Our target was a lipocalin-like domain-containing protein from Saccharophagus degradans.

Target sequence: MGCTQKVPTDSAALIGEWRLKAITYSDGEFRQMESGNRVEFTSTDIMESIKGYGKRRYSYSREDNVLVLTSGADKVVWSILSQQQDVLSVETPIGVYQLVKH

The site lay mostly on beta strands, with some adjoining loops, and mixed hydrophobic and charged side chains. Against it we had a nanobody, numbered here sequentially along its chain.

Starting nanobody: QVQLVESGGGLVQAGGSLRLSCAASGFKFKTAQWHWYRQAPGKEREWVAAISGKYGKTHYADSVKGRFTISRDNAKNTVYLQMNSLKPEDTAVYYCNVNAPVDIFQFEHYWGQGTQVTVSA

Backbone model:
């Protein structure tokens, strides 16, 4: 009878490989990224592959537009600012990532 | 030197309230990501809450949702944790943590020394 339905999340739409197109830093500086910088989502993990800086891997969980990332005992939060099928904007401790599906 | 100093801990009866503060010195970050963690005796440290981003978005562990509120005052470089409806299970040392950029692709974790919260039955 009574059905409580949350607004659908787009968690499956995150899965895959994304190119890091640009970063906007807290001071407003915009940096367009070279090719070869990627962020990959699986159902459980995020991997950043950044040219010249190597790879960073996190496990993660999602609640609404919040991704809680775990590396060892430490937490990192990424906040989804906008999500479309092929374009994702996410705020990280580094800055706002603009991601484009690969 | 970056320093984080927690205050506001103490002893309180179950059902009571406390407000924790964490003041930072030695840096300012416009989009610093602040966290509270806690560690109860005999347990691993657990994440409690975060406030992050330009607009101060907040996030909470399930165990504290609806009871705890994280907030910040960027002018004072300070974060707060308002703890209401406290339970004995909330007894822990509470730690302030900041994730802040140190390079174009690097950030670091900074930690305070902790403040004790004890909730009596």

Every structure and binding verdict you will meet was computed, and none was measured. Each mutant was built from and compared with the template, the best design so far. Mutations always refer to the nanobody, and were carried forward only when a mutant became the template.

## Mutant 1

We began with D to S at position 103, in CDR3. The variant was predicted to bind about as strongly as the template. Aspartate had hydrogen-bonded to the target's Y53, while serine made no lasting contact, so that bond appeared dispensable.

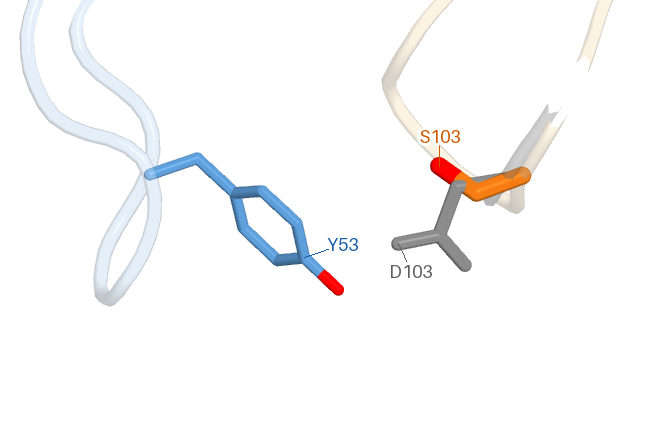
D to S at position 103 beside target Y53, with the old side chain gray, the new one orange and the target blue. Throughout, dashed lines are the polar contacts of just the one model drawn; the description keeps to bonds found in a majority of the models.

## Mutant 2

Next came G to E at position 53, K to H at 57 and D to L at 103. Predicted affinity was lower. The CDR2 residues only grazed the target before and after, and leucine lost the bond to target Y53. Placing glutamate near the target's E91 may have caused repulsion, although neighboring binder residues gained contacts there.

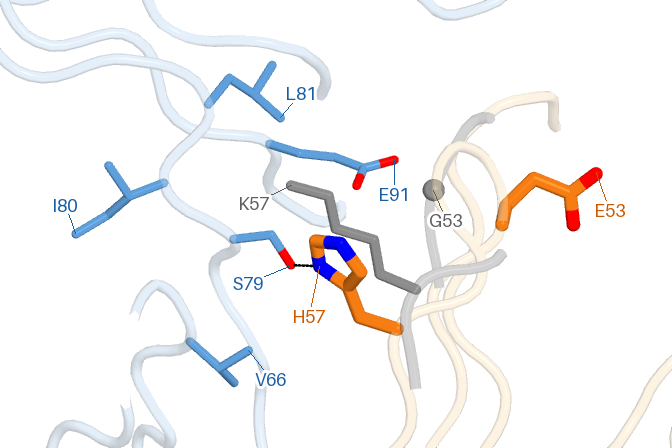
K to H at position 57 and G to E at 53, with target S79, L81 and E91.

## Mutant 3

K to S at position 30, Q to E at 33 and Q to E at 106 left the binder on par with the template in predicted binding. Serine gave up a faint contact with target S26. Binder E33 kept the backbone bond to target V77, and E106 added a salt bridge to target R56, for no net benefit.

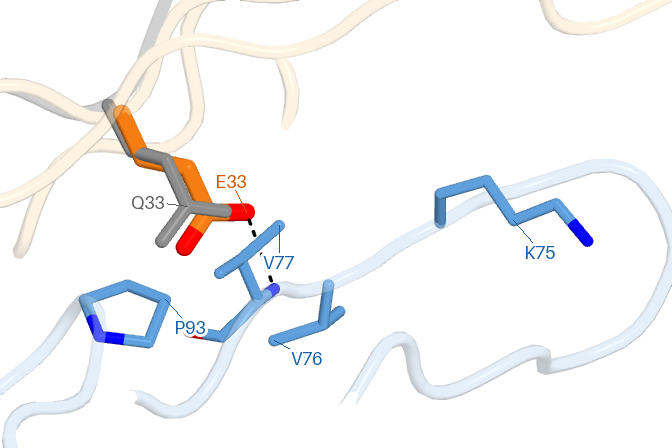
Q to E at position 33, near target V76 and V77.

## Mutant 4

The binder was then changed by K to T at position 57. Predicted binding improved, and this became the template. Lysine had brushed target S79, I80 and L81; threonine brushed V66 and S79. Such faint contacts did not explain the gain, though a short, beta-branched residue may have suited this part of CDR2.

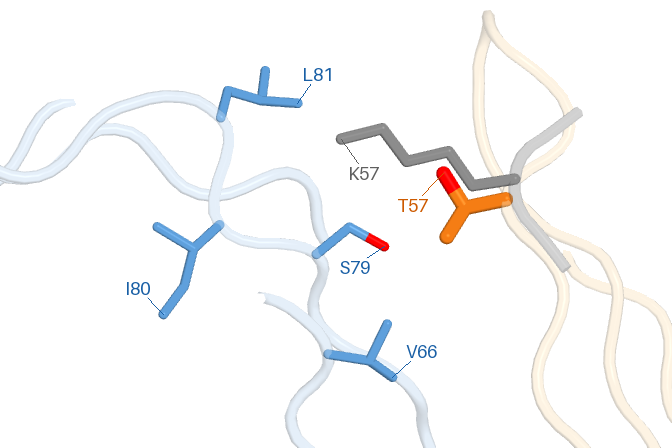
K to T at position 57, with target V66, S79, I80 and L81.

## Mutant 5

With A to T at position 50, K to R at 54 and F to Y at 107, the variant was expected to bind far less strongly. Threonine pressed on target V77, and arginine kept the backbone bond to target E91. Tyrosine retained the target's V76, P93 and I94, adding contact with R56 and a hydrogen bond to Y58. Binder K65 lost its salt bridge to target E63. The added bulk may have fitted poorly.

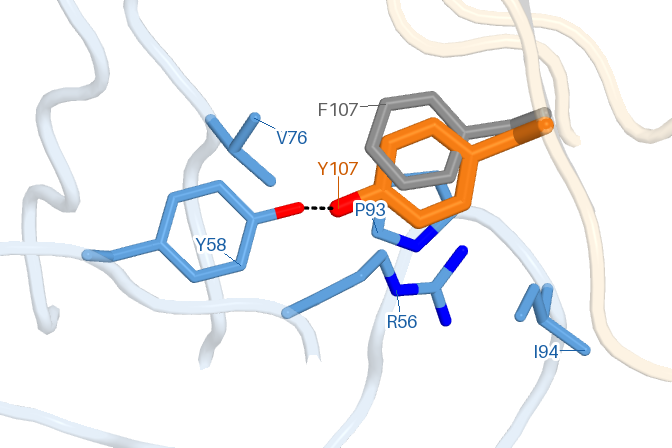
F to Y at position 107, among target R56, Y58, V76, P93 and I94.

## Mutant 6

For K to R at position 54 alone, predicted affinity was similar. Both residues bonded to target E91 through their backbone, which needs no particular side chain. That pointed to position 50, 107 or the combination behind the previous loss.

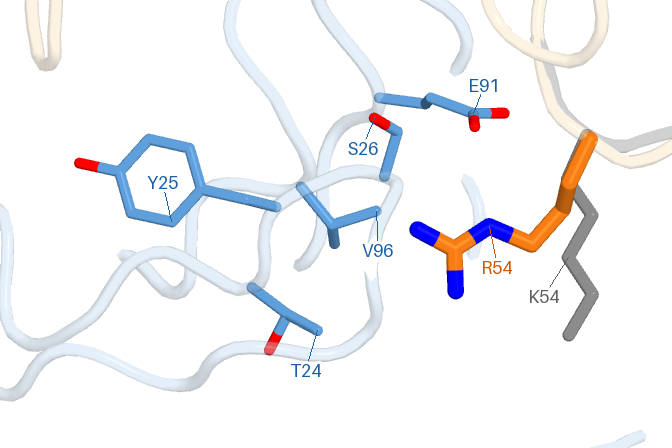
K to R at position 54, near target E91 and V96.

## Mutant 7

S to M at position 52, P to F at 101 and D to Y at 103 made the binder far inferior in the prediction. Methionine turned faint contacts into packing on target V77, E91 and T92. Phenylalanine reached target Y25 and I94, while tyrosine lost the Y53 bond. Binder N99 and Q106 also lost packing, so the larger residues, or removing the rigid proline, may have disturbed CDR3.

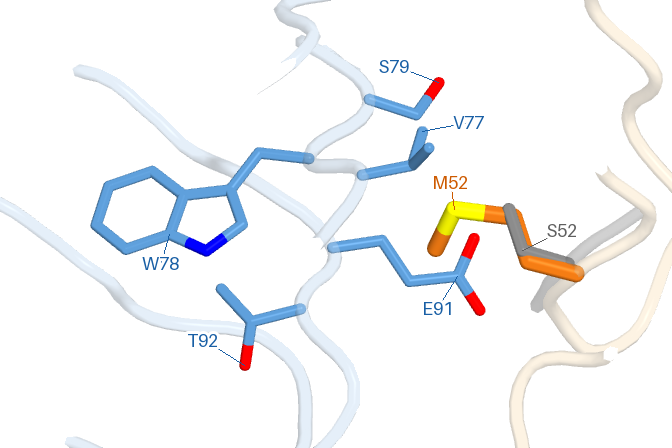
S to M at position 52, with target V77, E91 and T92.

## Mutant 8

Now consider T to H at position 31, Q to L at 33 and H to N at 109. A large impairment in binding was predicted. Histidine leaned on target S26, and asparagine swapped packing on target D74 for a hydrogen bond. Leucine, whose side chain cannot hydrogen-bond, left target V77 for T92 and P93. The binder shifted, and its H35, Y37 and W47 lost their hold on target K75. Those two backbone bonds, to V77 and K75, had plausibly anchored it.

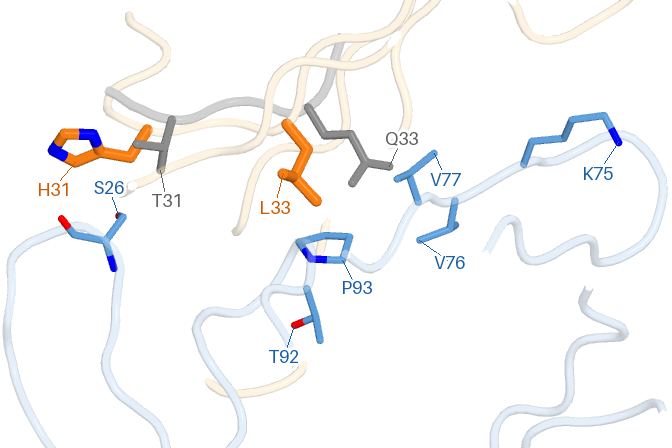
Q to L at position 33 and T to H at 31, with target S26, K75, V77 and P93.

## Mutant 9

The variant with S to T at position 52, K to L at 54 and Y to S at 55 was predicted to bind more strongly, and became the template. Threonine packed on target V77 and hydrogen-bonded to target E91. Leucine kept its backbone bond to E91 and added packing. Serine bonded to E91 through both backbone and side chain, where tyrosine had made no lasting contact.

Binder G53 joined in through its backbone, and T57 now bonded to target S79. CDR2 had apparently settled around the carboxylate, a good hydrogen-bond acceptor, though no single mutation could take the credit.

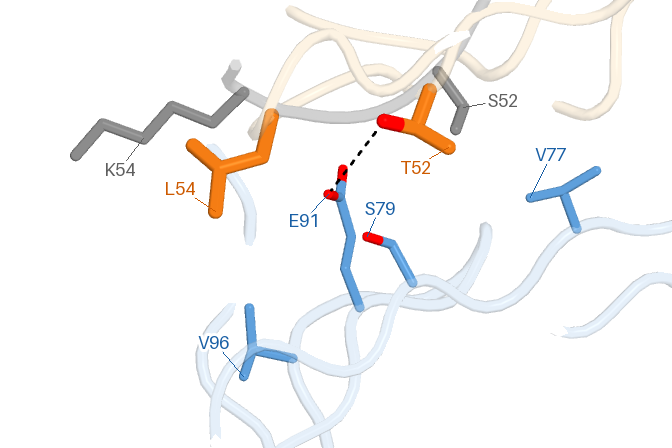
S to T at position 52 and K to L at 54, with target V77, S79 and E91.

## Mutant 10

With T to V at position 31, D to V at 103 and F to L at 105, computed affinity fell. V31 packed on target S26, while V103 lost the bond to target Y53. Phenylalanine had contacted the target's L20, I23, I50, Y53, R56 and Y97. Leucine kept the backbone bond to R56 but packed only on I23, M33 and I50, perhaps underfilling this largely hydrophobic pocket.

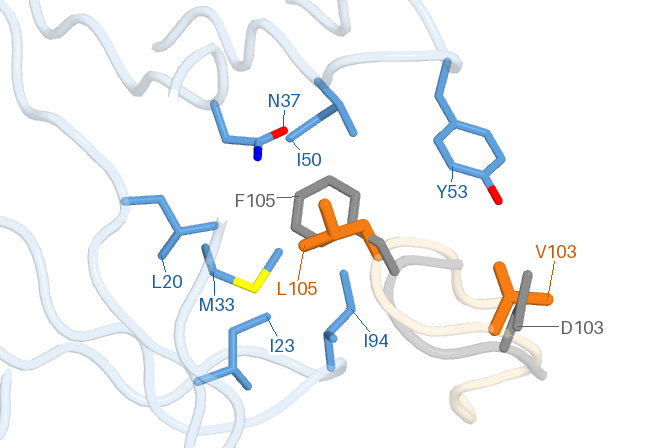
F to L at position 105 and D to V at 103, with target L20, I23, I50 and Y53.

## Mutant 11

I to R at position 104 left predicted binding on par with the template. Isoleucine had rested on target R31 and Y53. Arginine instead lay along target Y25 and formed salt bridges with D27 and E29. Its closeness to the positive R31, and lost contacts at binder positions 103 and 105, may have offset that.

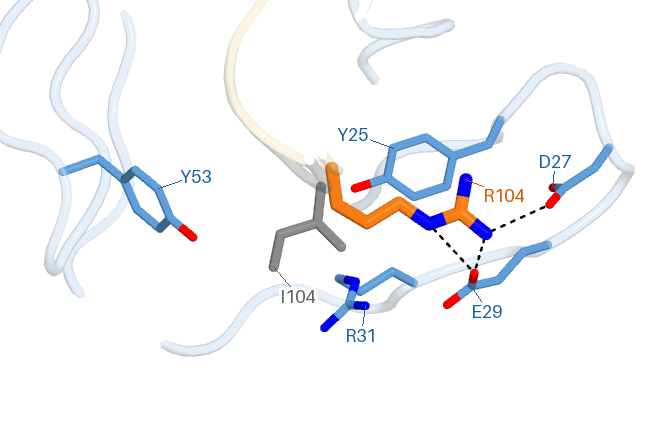
I to R at position 104, among target Y25, D27, E29 and R31.

## Mutant 12

Changing H to S at position 109 had no net effect on predicted binding. Histidine's packing on target D74 disappeared, while binder Y37 picked up contact there. The histidine seemed replaceable.

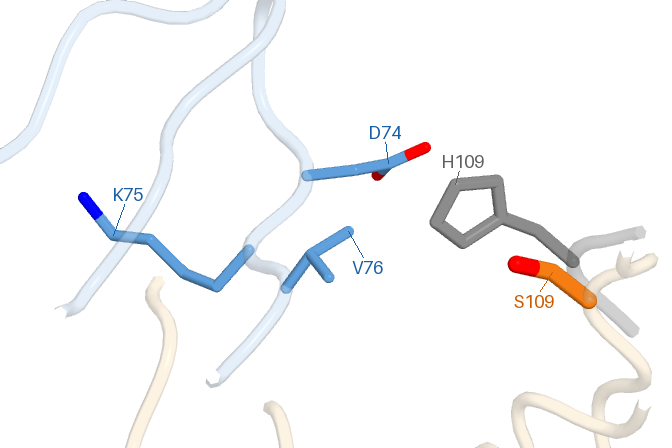
H to S at position 109, beside target D74.

## Mutant 13

With I to Y at position 104, F to M at 105 and Q to M at 106, the variant was expected to bind about as strongly as the template. Tyrosine added packing on target Y25, and M106 stayed on target Y53. M105 reached the target's L20, I23, M33, I50 and Y53, suggesting that a long, flexible hydrophobe could stand in for the ring, at least with these neighbors.

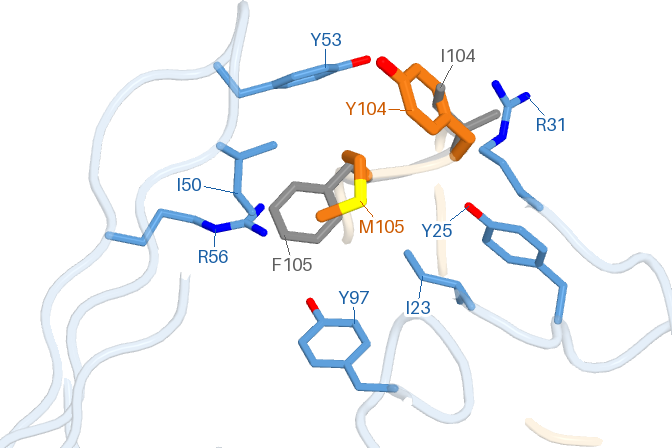
F to M at position 105 and I to Y at 104, with target I23, Y25, I50 and Y53.

## Mutant 14

For A to G at position 32, with Q to E at both 33 and 106, modelled affinity was similar. Position 32 stayed out of contact, E33 preserved the bond to target V77, and E106 again paired with target R56. Exposed salt bridges often gain little over contact with water, which may have applied here.

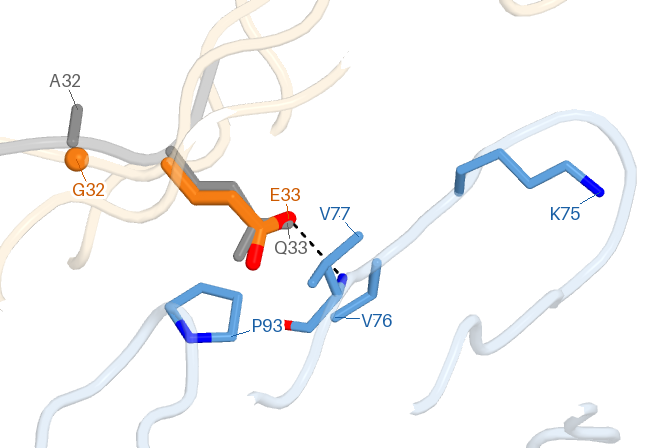
Q to E at position 33 and A to G at 32, near target V76 and V77.

## Mutant 15

W to A at position 34, G to A at 53 and I to R at 104 made the binder superior in predicted binding, and this became the template. Neither residue at 34 held a target contact, and A53 kept the backbone bond to target E91. Arginine again bridged to target D27 and E29, now without crowding R31, on which binder F105 packed. Binder R45 lost its bridge to target D74.

Since arginine alone had changed little, the alanines probably contributed, perhaps by reshaping the loops. The contacts did not settle how.

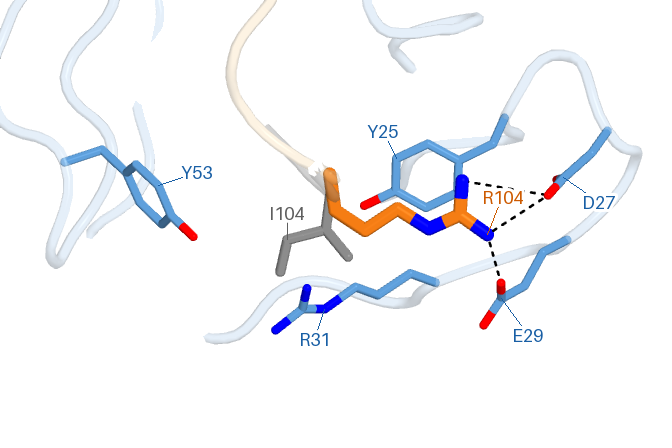
I to R at position 104, with target Y25, D27, E29 and R31.

## Mutant 16

Then came Q to E at position 33, S to E at 55 and N to K at 99. Predicted binding was impaired. E33 kept its contacts, and lysine added a salt bridge to target D74 while retaining the bond to K75. E55 packed on target L81 but lost serine's side-chain bond to E91. Setting an acid beside E91, or a lysine beside K75, could have been costly.

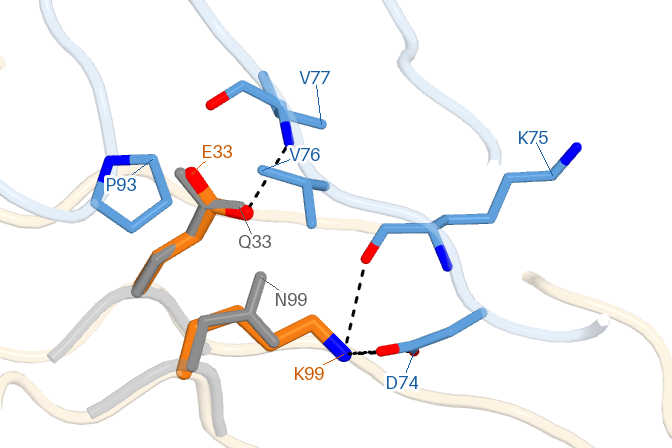
N to K at position 99 and Q to E at 33, with target D74, K75 and V77.

## Mutant 17

Reverting S to Y at position 55 gave a variant predicted to bind about as strongly as the template. Tyrosine also lost the side-chain bond to target E91, kept the backbone bond and packed on L81. Serine's hydroxyl therefore seemed inessential, making charge a likelier problem in the previous mutant.

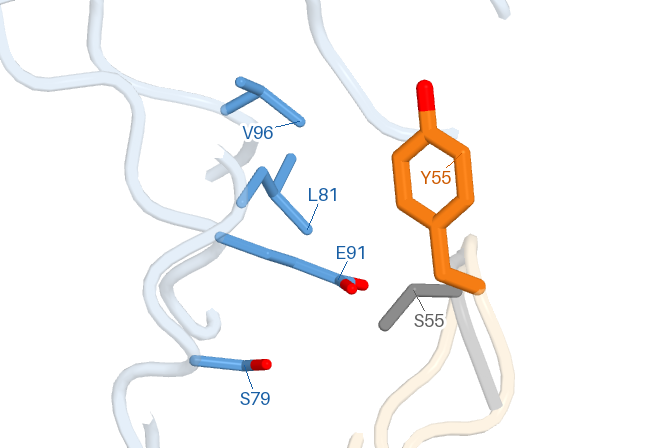
S to Y at position 55, near target L81 and E91.

## Mutant 18

With T to G at position 57, predicted affinity was lower. Threonine had both packed on and hydrogen-bonded to target S79. Glycine did neither, and may also have loosened CDR2.

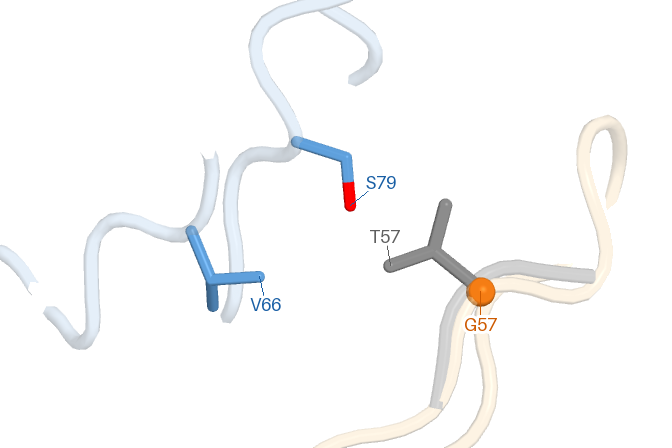
T to G at position 57, with target V66 and S79.

## Mutant 19

H to F at position 35, L to F at 54 and F to Y at 107 made the binder inferior in predicted binding. F35 extended from target K75 to V77, F54 packed on target E91 and V96, and tyrosine again bonded to target Y58. Binder N99 lost its bond to the target K75 backbone, although H109 gained one. Tyrosine at 107 had now appeared in two losing mutants, but never alone.

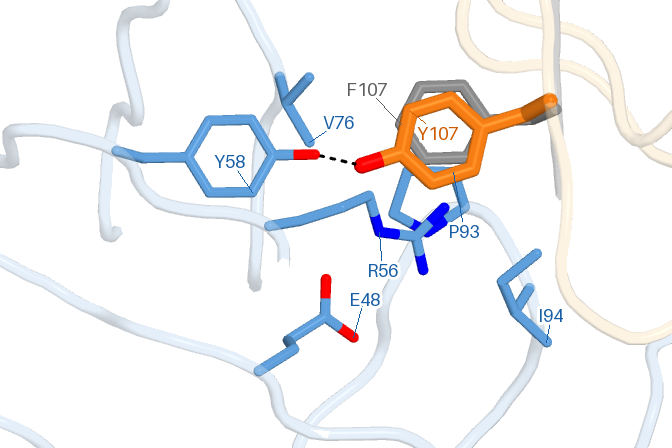
F to Y at position 107, with target R56, Y58, V76, P93 and I94.

## The design and the target

The best design was mutant 15, predicted to bind far better than the starting nanobody, with a confidently modelled interface. It carried A34, T52, A53, L54, S55, T57 and R104.

Final sequence: QVQLVESGGGLVQAGGSLRLSCAASGFKFKTAQAHWYRQAPGKEREWVAAITALSGTTHYADSVKGRFTISRDNAKNTVYLQMNSLKPEDTAVYYCNVNAPVDRFQFEHYWGQGTQVTVSA

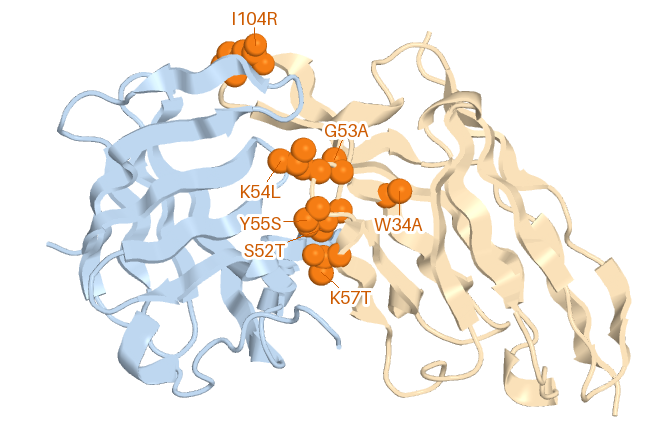
The final complex, with the target pale blue, the binder pale orange and side chains that differ from the start as orange spheres.

So what did this target want? The predictions favored binder positions 52 to 55 gathered around target E91, largely through backbone hydrogen bonds, with small residues at 52 and 53 and more freedom at 54 and 55. The clearest single preference was threonine at 57, against target S79.

They also favored keeping hydrogen bonds to the target's backbone, from glutamine or glutamate at 33 to V77, and from Y37 and N99 to K75. In CDR3, they favored phenylalanine, or possibly methionine, at 105 in the pocket by target I23, I50 and Y53, and phenylalanine at 107 against V76, P93 and I94. Position 104 accepted varied side chains, with arginine pairing with target D27 and E29, while 103 and 109 each tolerated serine.

The things to avoid, inferred from combined mutations, were acids near target E91, leucine at 33 or 105, and added bulk at 50, 101 or 107. Apart from these, glycine at 57 lowered predicted affinity on its own, and extra contacts or salt bridges were never a guarantee of better predicted binding.